The target is a TFIIEalpha/SarR/Rpc3 HTH domain-containing protein, or possibly one domain of it: MKKLFVKALINVFGMDKEDAVAVARTVENVFDGKEEVEDMSIDKHVRSLFYELHRERLLKLRREEYKKKGKYIRKYYWSFNYEAIREEAYREHKEDEYRIYHRLPESAWLVHSYTT

The starting design is a 69-residue minibinder: HLTPEEKARKIAAITAQYERFLRLTTAIFGVSMSNAANNGGSLDAVRRDFAGLFKRRADEYREQVRAVL

The site is largely helical. Binder helix 1 lays L24, A27 and V31 along a surface formed by target F13, H45, V46, S48 and L49, while binder Q17 and R20 hydrogen-bond to the target backbone and binder R23 pairs with target E52 and E56. Helix 2 rests against target I100, H102 and P105. All structures and outcomes here are predictions, with no affinity measurements behind them. Each trial modifies the best design so far, called the parent.

## Trial 1: R20D

R20D is predicted to weaken binding greatly. In the parent, this helix 1 arginine hydrogen-bonds to the backbone of target V12 and lies against V12, F13 and E56. The variant cannot be placed reliably, but aspartate is probably too short for these contacts and brings negative charge toward target E56. The parent stays.

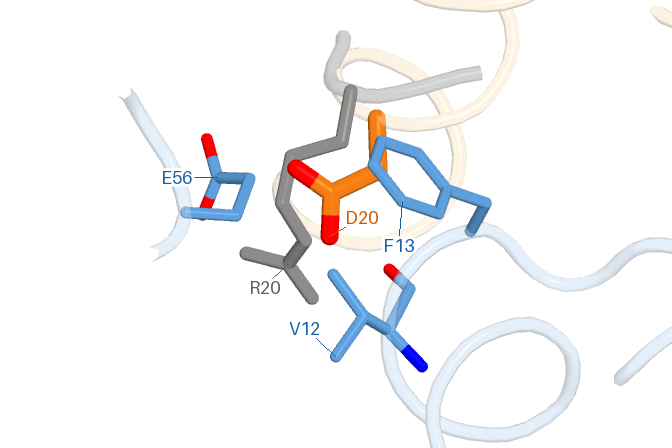
R20D laid onto the parent's pose, with the old side chain gray, the new one orange, and target V12, F13 and E56 blue. In every panel, a dashed line is a polar contact in that particular model; some don't hold up in repeat predictions, and the text doesn't count them.

## Trial 2: L24K

L24K scores far below the parent and is dropped. The helix 1 leucine sits against target F13 and L49, and with lysine no dependable binding mode emerges. The likely cost is burying a charge between hydrophobic side chains.

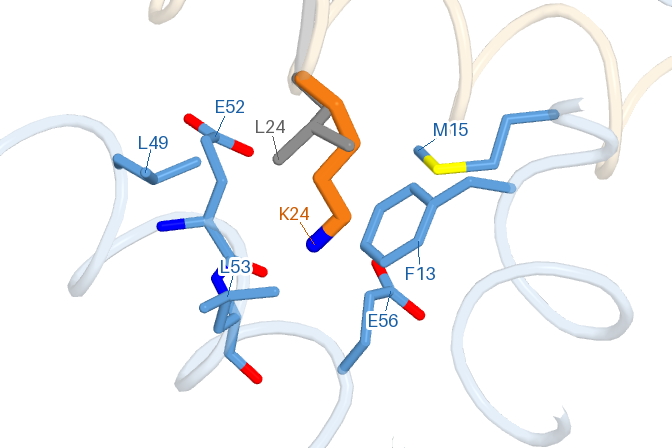
L24K laid onto the parent's pose, among target F13, M15, L49 and L53.

## Trial 3: E63A

E63A ranks higher and becomes the parent. Neither residue at this helix 2 position keeps in contact with the target, so local contacts do not explain the gain. The binder does shift: its F21 meets target M15, its I28 leaves target W109 and gains V23, and its R57 hydrogen-bonds to the backbone of target G14.

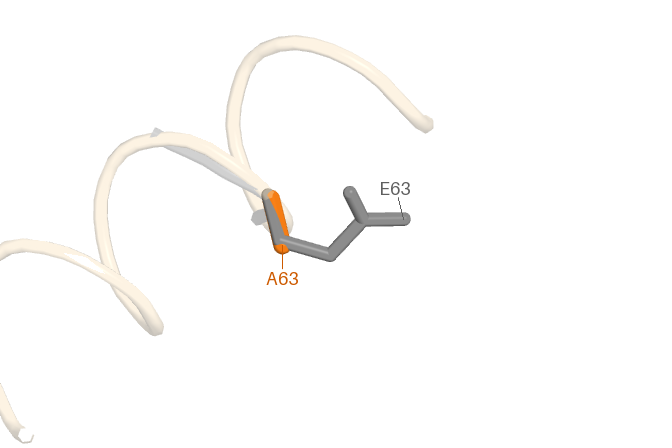
E63A, with the old binder laid onto the new pose and no target residue near enough to draw.

## Trial 4: F21H/R56K

F21H/R56K is expected to reduce affinity. In a shifted pose, position 21 on helix 1 trades target M15 for I100, and position 56 on helix 2 exchanges a salt bridge with target D19 for contact with H102. Elsewhere the binder gains target Y98, L104 and A108 but gives up contacts with V23 and L53 and a salt bridge to E56. Either substitution could be responsible, and neither is kept.

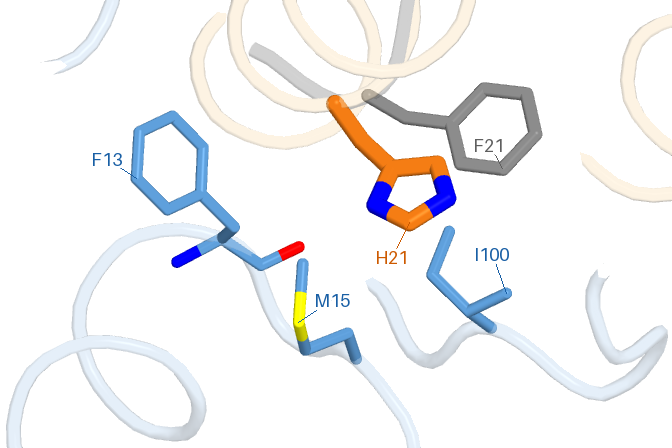
F21H near target F13, M15 and I100, with the old binder laid onto the new pose.

## Trial 5: A13R

With A13R, the design ranks lower, so alanine stays. This helix 1 alanine has no persistent target contact, and arginine only grazes target E95 and D96 as the pose moves. Such marginal contacts leave the loss unexplained.

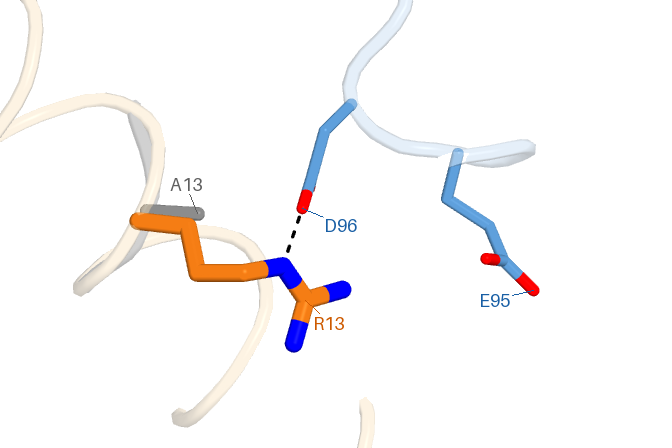
A13R near target E95 and D96, with the old binder laid onto the new pose.

## Trial 6: R9K/L53R

R9K/L53R is predicted to strengthen binding, and both substitutions are carried forward. Position 9 on helix 1 has no lasting contact before or after. On helix 2, leucine hardly reaches target D19, whereas arginine rests against it; binder V31 also gains target L49. A positive charge beside an aspartate is a plausible cause, although this trial cannot separate the two substitutions.

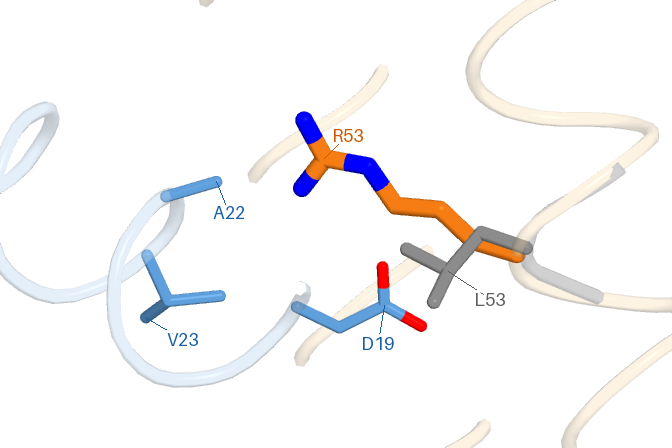
L53R near target D19, A22 and V23, with the old binder laid onto the new pose.

## Trial 7: R20E

The R20E variant is expected to be a much weaker binder and is discarded. Glutamate still touches target F13 and E56 in an altered pose, but loses the hydrogen bond to the V12 backbone and the salt bridge to E56. Its charge now sits near target E52 and E56. Together with R20D, this suggests that the site calls for a positively charged hydrogen-bond donor.

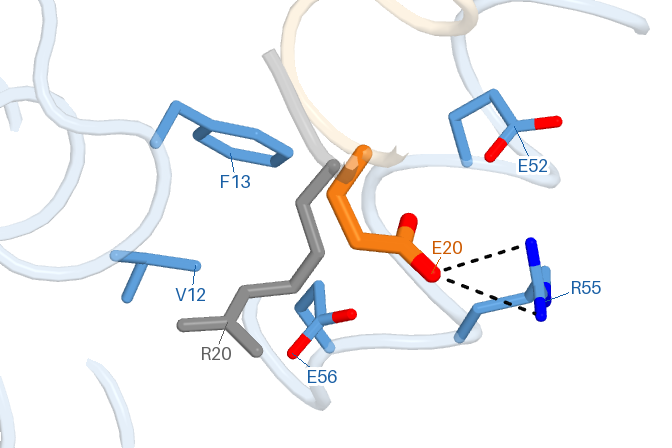
R20E with target V12, F13, E52, R55 and E56.

## Trial 8: R53I

R53I ranks far lower, and arginine is retained. Position 53 leaves target D19 for L104 as the binder repositions. Binder F21, L24 and I28 lose target M15, L53 and V23, respectively, and new contacts elsewhere evidently do not compensate. Arginine may help hold the binder in register through a charge attraction that isoleucine cannot supply.

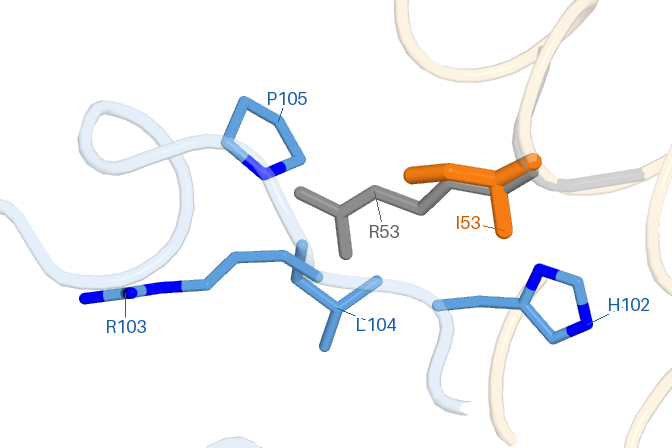
R53I near target H102, R103, L104 and P105, with the old binder laid onto the new pose.

## Trial 9: F21V

F21V scores below the parent and is not kept. Valine still contacts target F13 and M15, but binder R53 and R57 no longer lie against target D19 and G14, respectively. A large nonpolar ring may fill this space in a way that also seats helix 2, which would fit the earlier result with histidine.

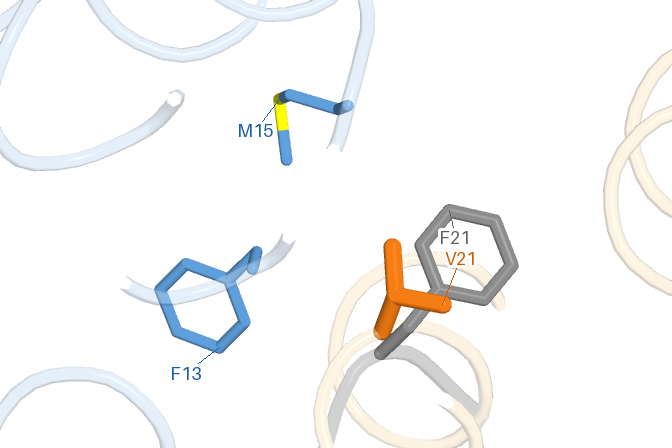
F21V with target F13 and M15.

## Trial 10: Q17V

Q17V ranks level with the parent, which remains in place. On helix 1, valine keeps contact with target F13 but loses G14 and the hydrogen bond to the N11 backbone. The pose shifts, and binder R23 parts from target R55. The glutamine's hydrogen bond appears to contribute little on balance.

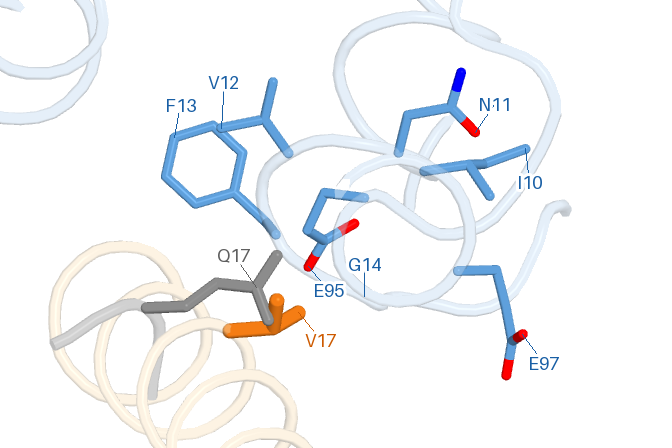
Q17V with target N11, V12, F13 and G14.

## Trial 11: T15D/R53I

T15D/R53I is predicted to weaken binding, so the parent stands. Position 15 on helix 1 makes no sustained contact with either side chain, while isoleucine only brushes target D19 in a shifted pose. Losing arginine probably accounts for the drop, given trial 8. The contacts do not show why the penalty is smaller with T15D present.

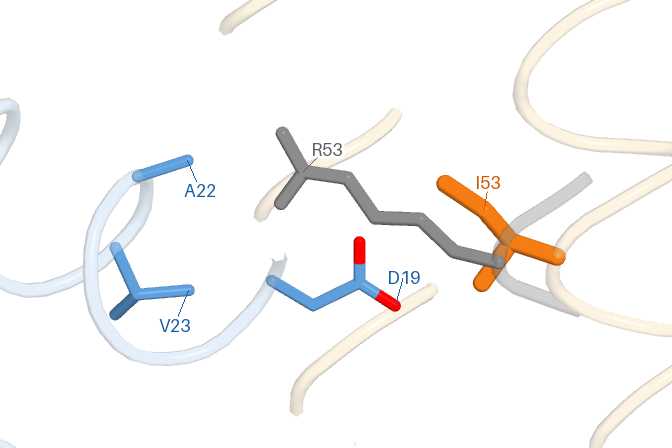
R53I with target D19, A22 and V23.

## Trial 12: I28H

I28H is expected to enhance affinity and becomes the parent. The helix 1 isoleucine contacts target V23 and L49. Histidine keeps both, adds target A22 and T26, and hydrogen-bonds to T26; binder L24 also reaches target V23. The ring seems to suit this mixed surface, offering a flat face to nonpolar neighbours and a nitrogen to the threonine.

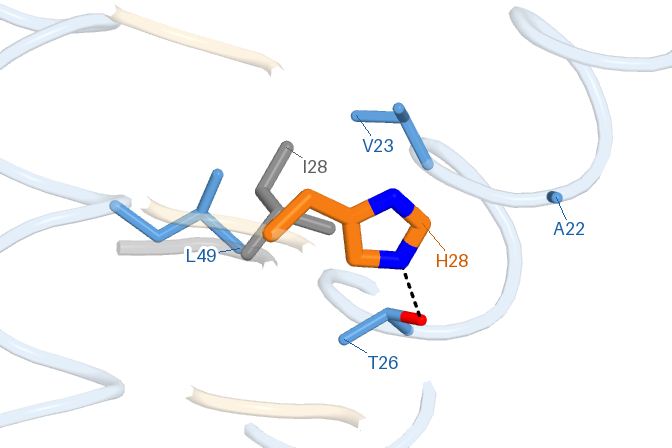
I28H with target A22, V23, T26 and L49.

## Trial 13: A12R

Predicted affinity is essentially unchanged by A12R, which is not adopted. Neither side chain at this helix 1 position engages the target consistently, so the added charge presumably stays in solvent.

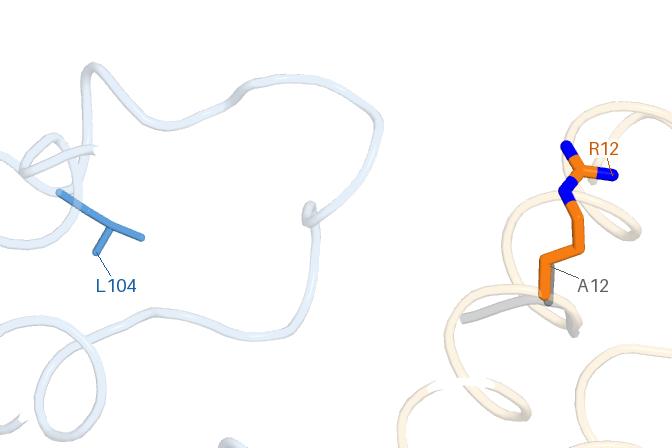
A12R with target L104.

## Trial 14: A13S

A13S scores on a par with the parent, and alanine again stays. Only a glancing contact with target I100 disappears. Compared with A13R, this suggests that position 13 accepts a small side chain more readily than a long, charged one.

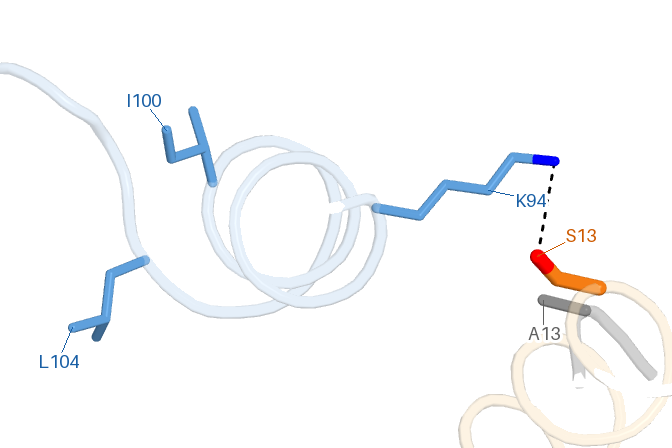
A13S with target K94, I100 and L104.

## Trial 15: R23N

R23N leaves the ranking about the same and is not carried forward. The helix 1 arginine forms a salt bridge with target E52 but also lies against the positively charged target R55. Asparagine simply touches E52. Removing an attraction and a repulsion together may roughly cancel out.

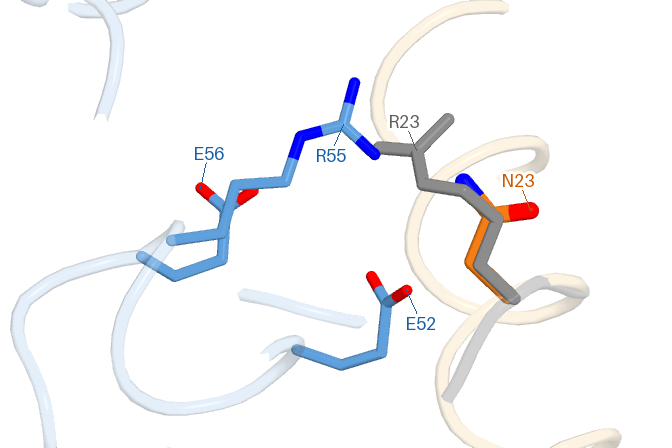
R23N with target E52, R55 and E56.

## Trial 16: K9R/E60S

The K9R/E60S variant is expected to bind about as well as the parent, which is retained. Neither position 9 nor position 60, on helix 2, holds a target contact before or after. Restoring R9 at no evident cost supports the inference that L53R drives the gain in trial 6.

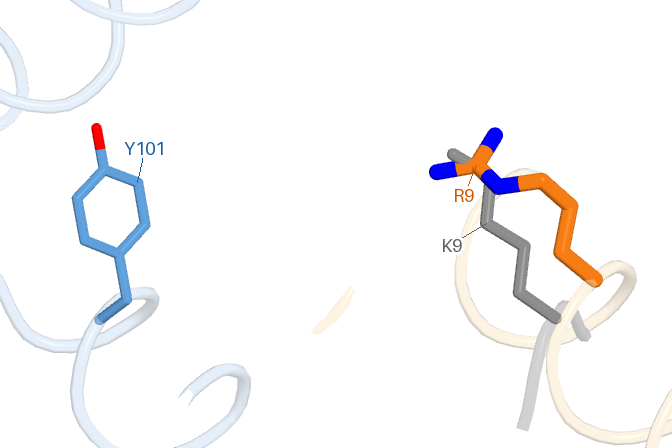
K9R with target Y101.

## Trial 17: V31N

V31N ranks alongside the parent, and valine stays. This helix 1 valine contacts target T26, H45, V46 and L49, whereas asparagine keeps only H45. The contacts do not explain why the lost packing is tolerated.

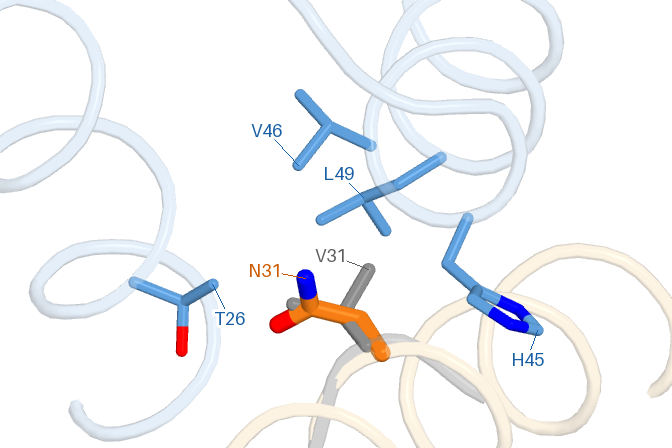
V31N with target T26, H45, V46 and L49.

## The resulting design

The best design carries R9K/I28H/L53R/E63A, ranks far higher than the start, and has a confidently predicted interface.

Its sequence is: HLTPEEKAKKIAAITAQYERFLRLTTAHFGVSMSNAANNGGSLDAVRRDFAGRFKRRADEYRAQVRAVL

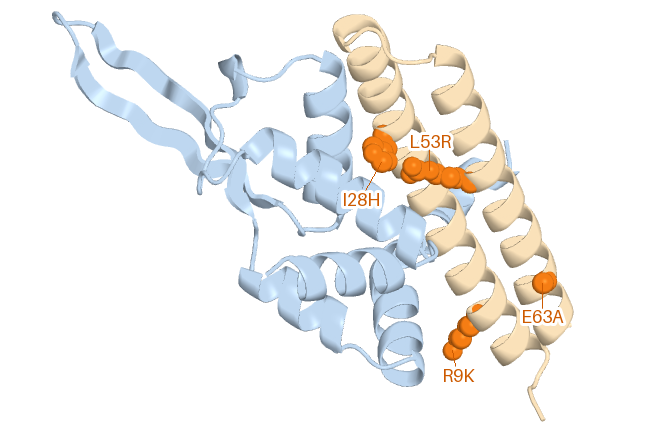
The final complex, with the target pale blue, the binder pale orange, and side chains that differ from the start as orange spheres.

The predictions favor a hydrophobic centre on helix 1, with binder F21 against target M15 and binder L24 among target F13, V23, L49 and L53. Beside it, histidine at binder position 28 combines packing with a hydrogen bond to target T26. Arginines flank this centre. Binder R20 reaches the backbone of target V12 and pairs with target E56, while binder R53 pairs with target D19. Binder R56 adds salt bridges to target D16 and D19, and binder R57 hydrogen-bonds to the backbone of target F13 and G14, although neither arginine is tested alone.

Binder positions 17, 23 and 31 touch the target but tolerate the substitutions tried, and alanine is preferred to glutamate at 63 despite lying outside the interface. The predictions disfavor an acidic residue at 20, a charge such as lysine at 24, a smaller side chain at 21, arginine at 13, and an aliphatic replacement for arginine at 53.